# An antibody against a helical patch of a bacterial nucleotidyltransferase domain protein

Our target is a bacterial nucleotidyltransferase domain protein: MAYNLPDRVIKEITVFAKENSIIKIVLFGSRARGDHTERSDVDLAVYGGDFDSFYWNIKENIHSLLSFDVVDMNSRVTEELKKEIERDGVVIYEKTR

Our starting binder is this antibody Fv: VH: QVQLQESGPGLVKPSETLSLTCTVSGFIDDIDYFHWVRQAPGKGLEWLGVINTRGNAFYNTPFTSRLTISVDTSKNQFSLKLSSVTAADTAVYYCARGDIDISYHWGQGTLVTVSS VL: EIVLTQSPDFQSVTPKEKVTITCRASQSVETDLHWYQQKPDQSPKLLIKHASELQSGIPSRFSGSGSGTDFTLTINSLEAEDAATYYCQQTDESPFTFGQGTKLEIK

Predicted complex (target, then binder):
Amino acid sequence: MAYNLPDRVIKEITVFAKENSIIKIVLFGSRARGDHTERSDVDLAVYGGDFDSFYWNIKENIHSLLSFDVVDMNSRVTEELKKEIERDGVVIYEKTR
Amino acid sequence: QVQLQESGPGLVKPSETLSLTCTVSGFIDDIDYFHWVRQAPGKGLEWLGVINTRGNAFYNTPFTSRLTISVDTSKNQFSLKLSSVTAADTAVYYCARGDIDISYHWGQGTLVTVSS
Amino acid sequence: EIVLTQSPDFQSVTPKEKVTITCRASQSVETDLHWYQQKPDQSPKLLIKHASELQSGIPSRFSGSGSGTDFTLTINSLEAEDAATYYCQQTDESPFTFGQGTKLEIK
């Protein structure tokens, strides 16, 4: 799934997720809706696992110049954000076992 | 021209630390990943771990207590240290360059023998 | 950890024949399965990435197929230089394990 992102970046997200026991990652925002530009932020809603370690892997080690907005869904989030994710979100990673 | 060259002692005593260096000729791209893979004589390939240019590493599970992979980009080098070695650690050790998952370029390998 | 089982372990083959090597994963690895060739006394060389993508510089007689748990490497018309050991590797989940290898010899 490209979502106008390099396959290498998608693979890095997936590896970081598995290494940190993440349960699910949902892409939301403009890239999920398809109305993004090439410079649009990458909005990720992250469920389960070790969020802090995953967050730091993204911020420190992802090979992309884009800004990543990584949201901890294990904490409290606004109802507006929950509705946006439910409305637009695309699952890009989900732990199968 | 060889882009990757493994170096280190060919003989290591049991219980000591095996230490190897992979030297990269040419430029290291900041998106590069470097893998260590070994092959015991007459046996198959065994993936040991991978590291990025900032030192973030992932290890093969049985090695997590004994293995350290590190990088020194100022020297174009990345290194492997394997502690408490036994005869089972005798192998040809390869470094490889690529993505987080795919190894596009491999060194020639170096044989390390663990013997008294 | 994901175990990859290759078949056969060894095969002696006649030049110009079609060779098929299989790799079976203990759980789905989607298409994160790669093939390497290792000739005697040489380093491994990437042949196929992501199950079916032929690496640049590799002859078109090599092809890969499969997804999930069952994968195949095919050499359409075997040449003498193809005598080697072939390994599959999965990179769906760390540790990134290899299969045990398939050794091809020329009759």
């Amino acid at each position: 799934m490209a979502y106008n992102l390099p396959d290498r970046v998608i693979k890095e997200i997936t590896v970081f997720a598995k290494e940190n026991s993440i349960i699910k990652i949902v892409l939301f925002g403009s890239r999920a809706r398809g109305d993004h530009t090439e410079r649009s932020d990458v909005d990720l809603a992250v469920y389960g696992g070790d969020f802090d370690s995953f967050y730091w892997n993204i911020k420190e080690n992802i090979h992309s110049l884009l800004s990543f907005d990584v949201v901890d869904m294990n904490s409290r989030v606004t109802e507006e954000l929950k509705k946006e994710i439910e409305r637009d979100g695309v699952v890009i990673y989900e732990k199968t076992r | 021209q060889v882009q990757l060259q493994e170096s280190g002692p060919g003989l290591v005593k049991p219980s000591e630390t095996l230490s190897l260096t992979c030297t990269v000729s040419g430029f290291i791209d900041d998106i590069d990943y470097f893998h260590w893979v070994r092959q015991a004589p007459g046996k198959g390939l065994e993936w040991l771990g991978v590291i990025n240019t900032r030192g973030n590493a992932f290890y093969n599970t049985p090695f997590t207590s004994r293995l350290t992979i590190s990088v020194d980009t100022s020297k174009n080098q990345f290194s492997l240290k394997l502690s408490s070695v036994t005869a089972a650690d005798t192998a040809v050790y390869y470094c490889a360059r690529g993505d987080i998952d795919i190894s596009y370029h491999w060194g020639q390998g170096t044989l390390v023998t663990v013997s008294s | 950890e994901i175990v990859l089982t290759q078949s056969p372990d060894f095969q002696s083959v006649t030049p110009k024949e079609k060779v098929t090597i299989t790799c079976r994963a203990s759980q789905s690895v989607e298409t994160d399965l790669h093939w390497y060739q290792q000739k005697p006394d040489q380093s491994p060389k990437l042949l196929i990435k992501h199950a079916s993508e032929l690496q640049s510089g590799i002859p078109s007689r090599f092809s890969g197929s499969g997804s999930g748990t069952d994968f195949t490497l095919t050499i359409n018309s075997l040449e003498a230089e193809d005598a080697a050991t072939y390994y599959c590797q999965q990179t769906d989940e760390s540790p990134f394990t290899f299969g045990q290898g398939t050794k091809l010899e020329i009759k």

The site is mostly helical. One stretch of the target presents Arg8, Lys11, Glu12, Lys18 and Glu19 around a hydrophobic pair, Val15 and Phe16. Another supplies Asn57, Glu60 and Asn61, with His63 in a loop just beyond.

Every structure and binding outcome here comes from computation, not experiment. Antibody residues carry HC or LC, for heavy or light chain, and are numbered sequentially along each chain; residues without a prefix are the target's. At each step we compare a variant with the current lead, initially the starting design.

## Around Lys11, Glu12 and His63

Step 1 is HC Tyr33Gln + LC Thr91Trp. The tyrosine hydrogen-bonds to Glu12 and lies against both Glu12 and His63, while the threonine's backbone hydrogen-bonds to Lys11. Predicted affinity decreases sharply, and we keep the starting design. The model cannot place this variant reliably. Losing an aromatic ring or crowding Lys11 with tryptophan could each be responsible.

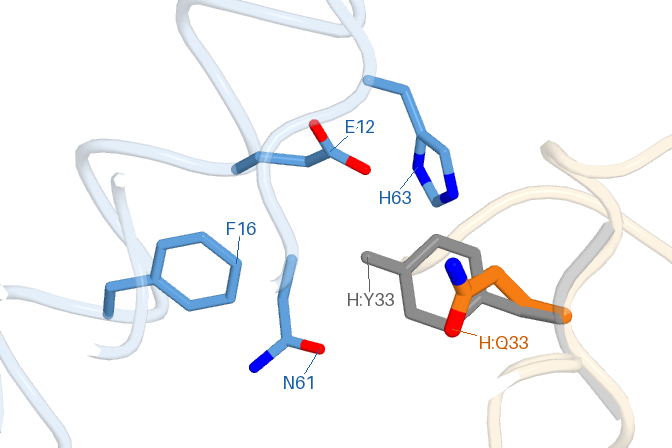
HC Tyr33Gln on the earlier pose near Glu12, Phe16, Asn61 and His63, with the old side chain gray, the new one orange and target residues blue. Dashes in these pictures mark polar contacts in a single prediction; a bond that most other predictions lack is treated as absent in the text.

Step 2 tries HC Asp30Ser + HC Ile31Phe. Both original residues meet His63, the aspartate through a backbone hydrogen bond and the isoleucine through packing. The result is a predicted loss, so neither stays. There is no dependable structure to inspect, but a bulkier ring or the missing charge might unsettle this loop beside the histidine.

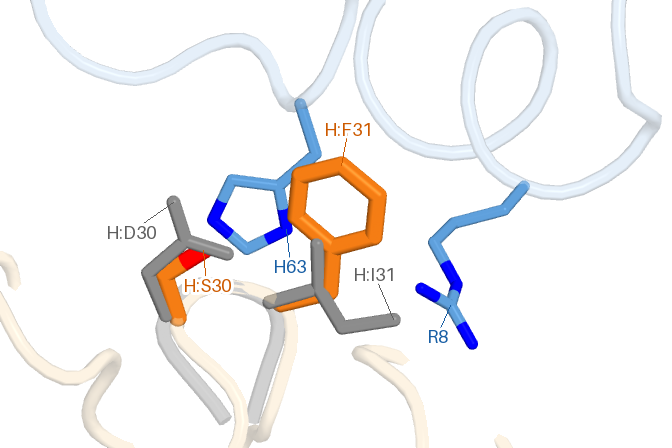
HC Asp30Ser + HC Ile31Phe beside Arg8 and His63.

In step 3 we have HC Ile100Gly + LC Asp32Gln. The isoleucine rests on Glu12 and Val15, and the aspartate forms a salt bridge with Lys11. By the model, this variant is far less likely to bind, and we set it aside. Its placement is uncertain. It gives up a hydrophobic side chain and a charge pair together, and we cannot separate their costs.

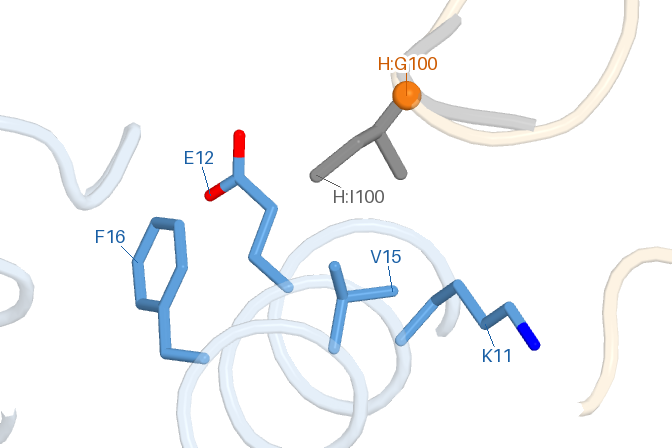
HC Ile100Gly on the earlier pose, with Lys11, Glu12, Val15 and Phe16.

Step 4 combines LC Asp32Gln + LC Thr91Trp, changing the residues that hold Lys11 by a salt bridge and a backbone hydrogen bond. We get a large predicted loss, and the starting design remains the current lead. No trustworthy complex emerges. Plausibly, the lysine is poorly accommodated when its surroundings become both less negative and more crowded.

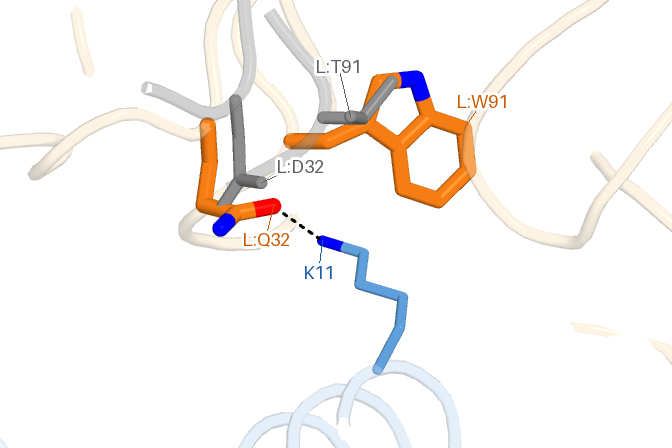
LC Asp32Gln + LC Thr91Trp around Lys11.

## Phe16 and its surroundings

Step 5 is a single substitution, HC Asn56Leu. The asparagine, in CDR-H2, hydrogen-bonds to Asn57 and sits against Asn61. Predicted affinity increases, and this becomes the current lead. Leucine gives up the hydrogen bond, keeps the Asn61 contact and reaches Phe16. Covering that nonpolar ring is probably worth more than a polar bond that water could equally supply.

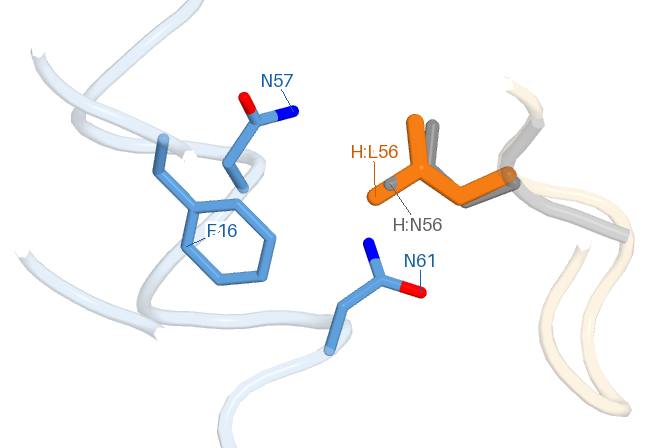
HC Asn56Leu among Phe16, Asn57 and Asn61.

Step 6 brings HC Tyr33Phe + LC Thr91Ile. Recall that the tyrosine bonds to Glu12 and touches His63, while the threonine's backbone engages Lys11. The pair is predicted to impair binding severely and is dropped. We have no reliable new contacts. Both substitutions remove a hydroxyl, and phenylalanine cannot make the bond to Glu12, though isoleucine's extra bulk may also matter.

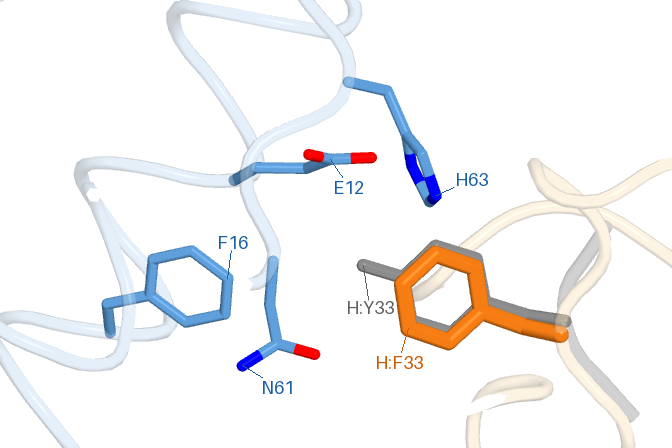
HC Tyr33Phe with Glu12, Phe16, Asn61 and His63.

For step 7, consider HC Asp30Glu + HC Phe58Ile. The aspartate's backbone bonds to His63, and the phenylalanine spans Val15, Phe16 and Glu19. This is a predicted gain, and both substitutions join the current lead. The longer glutamate hydrogen-bonds to His63 and lies against it, while HC Tyr33 loses its contact there. Isoleucine retains only Glu19. Better reach toward His63 may help, but this comparison cannot divide the credit.

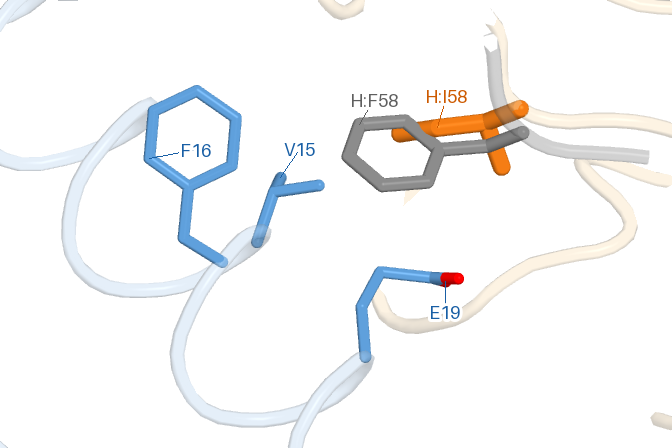
HC Phe58Ile facing Val15, Phe16 and Glu19.

## CDR-H3 over Val15

Step 8 pairs HC Ile100Asn + LC Ser28Arg. The isoleucine now covers Glu12, Val15 and Phe16, whereas the serine only grazes Arg97. Predicted affinity decreases steeply, so the current lead stands. The model finds no convincing arrangement. A polar amide probably suits the hydrophobic patch badly, although placing an arginine near Arg97 could add repulsion.

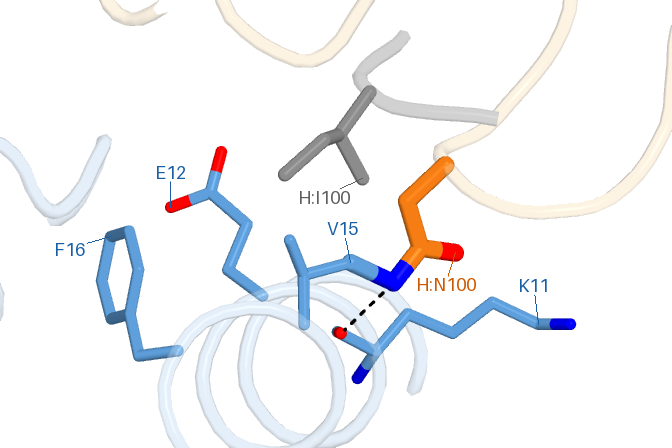
HC Ile100Asn near Lys11, Glu12, Val15 and Phe16.

Step 9 changes that same isoleucine over Glu12, Val15 and Phe16 on its own, with HC Ile100Tyr. The predicted loss is large, and isoleucine stays. Without a credible complex we can only infer that tyrosine is too big or the wrong shape. The glycine and asparagine variants, though each has a second substitution, also fit a preference for a medium-sized nonpolar residue.

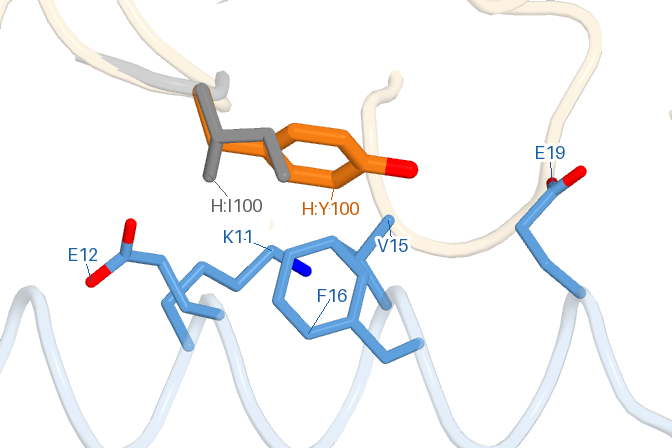
HC Ile100Tyr on the earlier pose, with Lys11, Glu12, Val15, Phe16 and Glu19.

## The His63 and Glu19 flanks

Step 10 is HC Glu30Asp + LC Ser94Ile. The glutamate bonds to and rests against His63, and the serine hydrogen-bonds to Glu19. The model makes this variant much less likely to bind, and we carry neither forward. Aspartate returns to a backbone bond with His63, and isoleucine replaces the Glu19 bond with packing. Elsewhere, HC Ile100 gains Lys11 and LC Phe96 loses Val15. Altered hydrogen bonding on either flank could account for the decline.

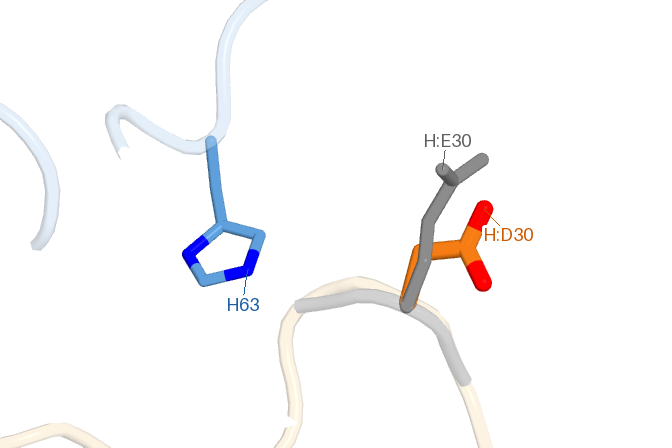
HC Glu30Asp next to His63.

Step 11 tests HC Ile58Phe, where the isoleucine touches just Glu19. Predicted affinity decreases, leaving the current lead in place. The ring again spans Val15, Phe16 and Glu19, and HC Glu30 and HC Tyr33 add contacts with His63. However, HC Ile31 loses Arg8, HC Ile100 loses Phe16, and LC Phe96 loses Val15. In this background, the larger side chain seems to gain its contacts at the expense of packing elsewhere.

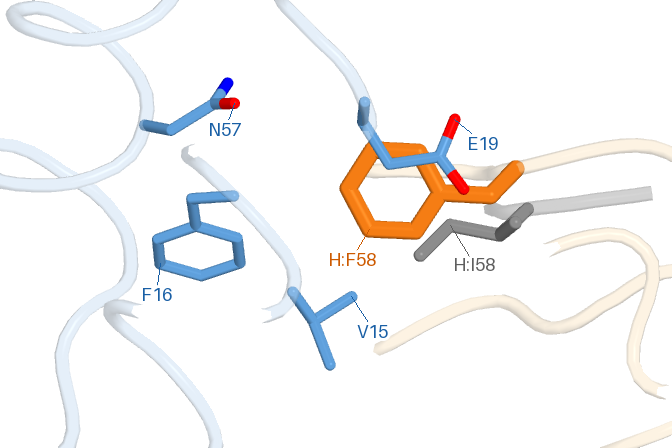
HC Ile58Phe with Val15, Phe16, Glu19 and Asn57.

## Asn61 and Lys11

In step 12 we make HC Arg54Lys + LC Asp32Gln. The arginine only brushes Glu60 and Asn61, and the aspartate pairs with Lys11. The combination is predicted to impair binding, and we leave it behind. The new lysine hydrogen-bonds to the backbone of Glu60, while glutamine bonds to and lies along Lys11. A neutral amide may be an incomplete replacement for a salt bridge, but losing arginine could contribute too.

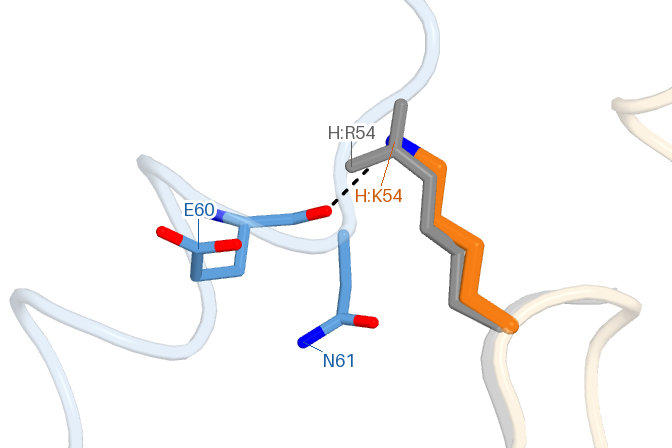
HC Arg54Lys beside Glu60 and Asn61.

Step 13 takes HC Leu56Asn + LC Asp32Tyr. The leucine contacts Phe16 and Asn61, and the aspartate is again the partner of Lys11. A large predicted loss follows, so both existing residues remain. The binding geometry is unresolved. Undoing step 5 probably costs something, and putting a bulky neutral ring beside Lys11 may compound it.

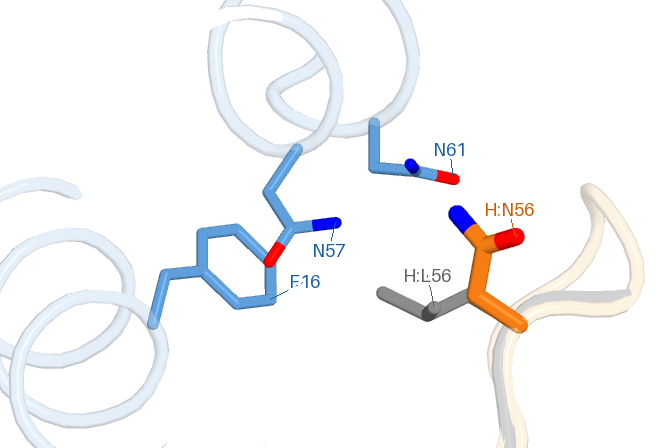
HC Leu56Asn on the earlier pose, with Phe16, Asn57 and Asn61.

## Where both chains meet Glu19

Step 14 joins HC Ile58Phe + LC Ser94Ile. Both existing residues meet Glu19, the isoleucine by packing and the serine by a hydrogen bond. Predicted affinity increases, and the pair enters the current lead. Phenylalanine contacts Phe16 and Glu19, and the new isoleucine also lies against Glu19. HC Ile100 trades Phe16 for Lys11, and LC Phe96 loses Val15.

Notice that this variant differs from step 11 only by LC Ser94Ile, which turns a predicted loss into a gain, although it also appears in the unfavorable step 10. The two side chains may fit jointly around the glutamate's carbon chain, but the contacts alone do not explain the reversal.

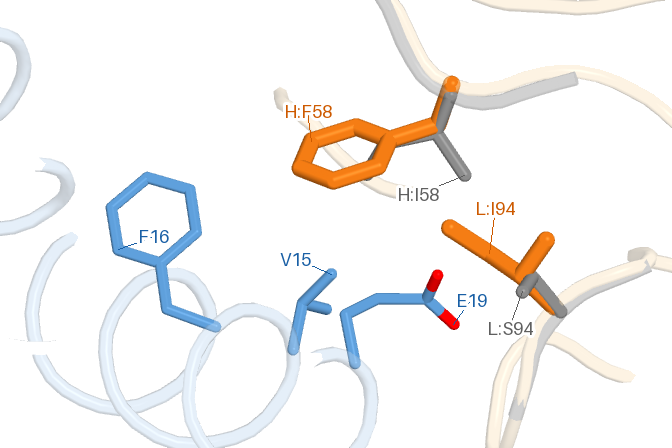
HC Ile58Phe + LC Ser94Ile with Val15, Phe16 and Glu19.

Step 15, HC Phe58Asn, replaces the ring lying against Phe16 and Glu19. Binding becomes far less likely, by the model, and we retain phenylalanine. The variant has no well-defined placement. Since both isoleucine and phenylalanine have served in a lead, this position probably needs a hydrophobic surface that a small amide cannot offer.

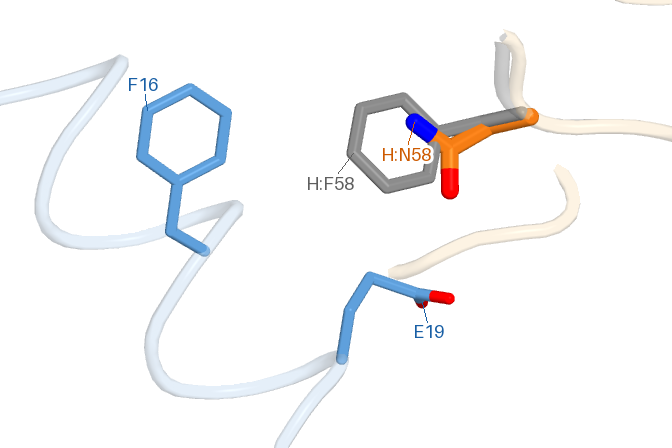
HC Phe58Asn on the earlier pose, beside Phe16 and Glu19.

## The acidic residues Glu12 and Glu60

Step 16 is HC Tyr33His, at the tyrosine that both bonds to and leans on Glu12. Predicted affinity decreases greatly, and the current lead is unchanged. New contacts cannot be assigned with confidence. Histidine is aromatic and can donate a hydrogen bond, but it is shorter. A need for tyrosine's ring and far-reaching hydroxyl together would also fit the glutamine and phenylalanine variants.

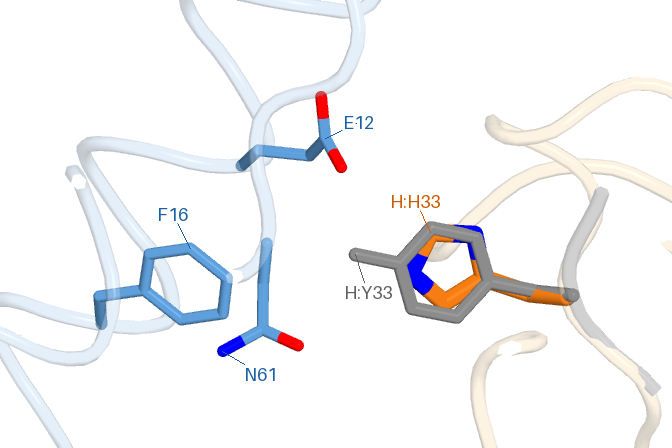
HC Tyr33His on the earlier pose, with Glu12, Phe16 and Asn61.

Step 17 makes HC Arg54Gln, where the arginine has only glancing contact with Glu60 and Asn61. We see a large predicted loss and keep arginine. The model yields no dependable complex, and such light contacts do not explain the size of the effect. Longer-range attraction to Glu60 is one possibility, consistent with the milder loss in step 12, where lysine preserves the charge.

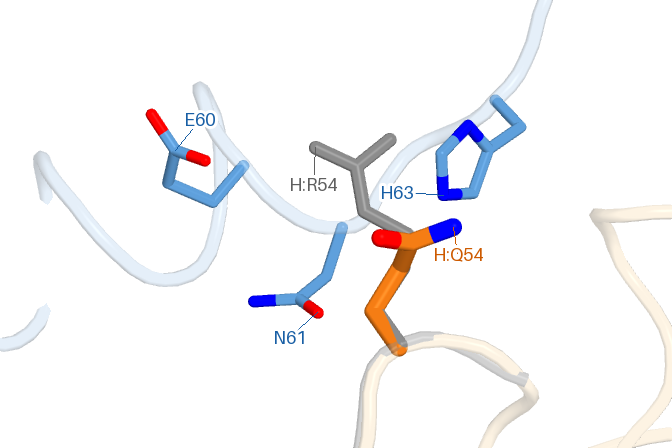
HC Arg54Gln on the earlier pose, near Glu60, Asn61 and His63.

## The whole interface

The best design of the series is the one from step 14: VH: QVQLQESGPGLVKPSETLSLTCTVSGFIDEIDYFHWVRQAPGKGLEWLGVINTRGLAFYNTPFTSRLTISVDTSKNQFSLKLSSVTAADTAVYYCARGDIDISYHWGQGTLVTVSS VL: EIVLTQSPDFQSVTPKEKVTITCRASQSVETDLHWYQQKPDQSPKLLIKHASELQSGIPSRFSGSGSGTDFTLTINSLEAEDAATYYCQQTDEIPFTFGQGTKLEIK

It differs from the start by HC Asp30Glu + HC Asn56Leu + LC Ser94Ile, with HC Phe58 back as it began. Its predicted affinity is far higher, and its interface is modelled with confidence.

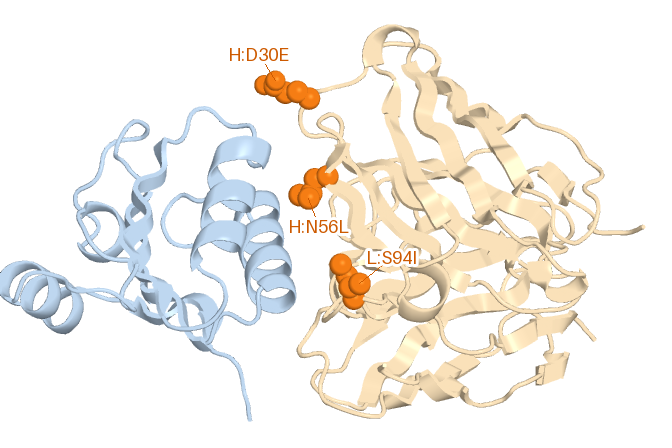
The whole final complex, with the target pale blue, the binder pale orange and side chains that differ from the start as orange spheres.

So what does this target want? At the center, the predictions favor fitted hydrophobic side chains: HC Ile100 against Lys11, Glu12 and Val15, HC Leu56 against Phe16 and Asn61, and HC Phe58 against Phe16 and Glu19. That phenylalanine is favored alongside LC Ile94, so the two are best judged together.

Around this center, they favor HC Tyr33 bonding to Glu12, the negative charge of LC Asp32 at Lys11, HC Glu30 and HC Ile31 against His63, and HC Arg54 near Glu60. The modelled interface also includes LC Asp92 pairing with Lys18, HC Asn52 bonding to Asn61, and HC Asp99 and HC Asp101 touching Arg8 and Lys11 respectively, though no step tests these.

The predictions argue against tyrosine at HC 100, a small polar residue at HC 58, histidine at HC 33 and neutral glutamine at HC 54. More tentatively, because the evidence comes from paired substitutions, they also disfavor glycine or asparagine at HC 100, removing the charge at LC 32, and adding bulk at LC 91, whose backbone holds Lys11.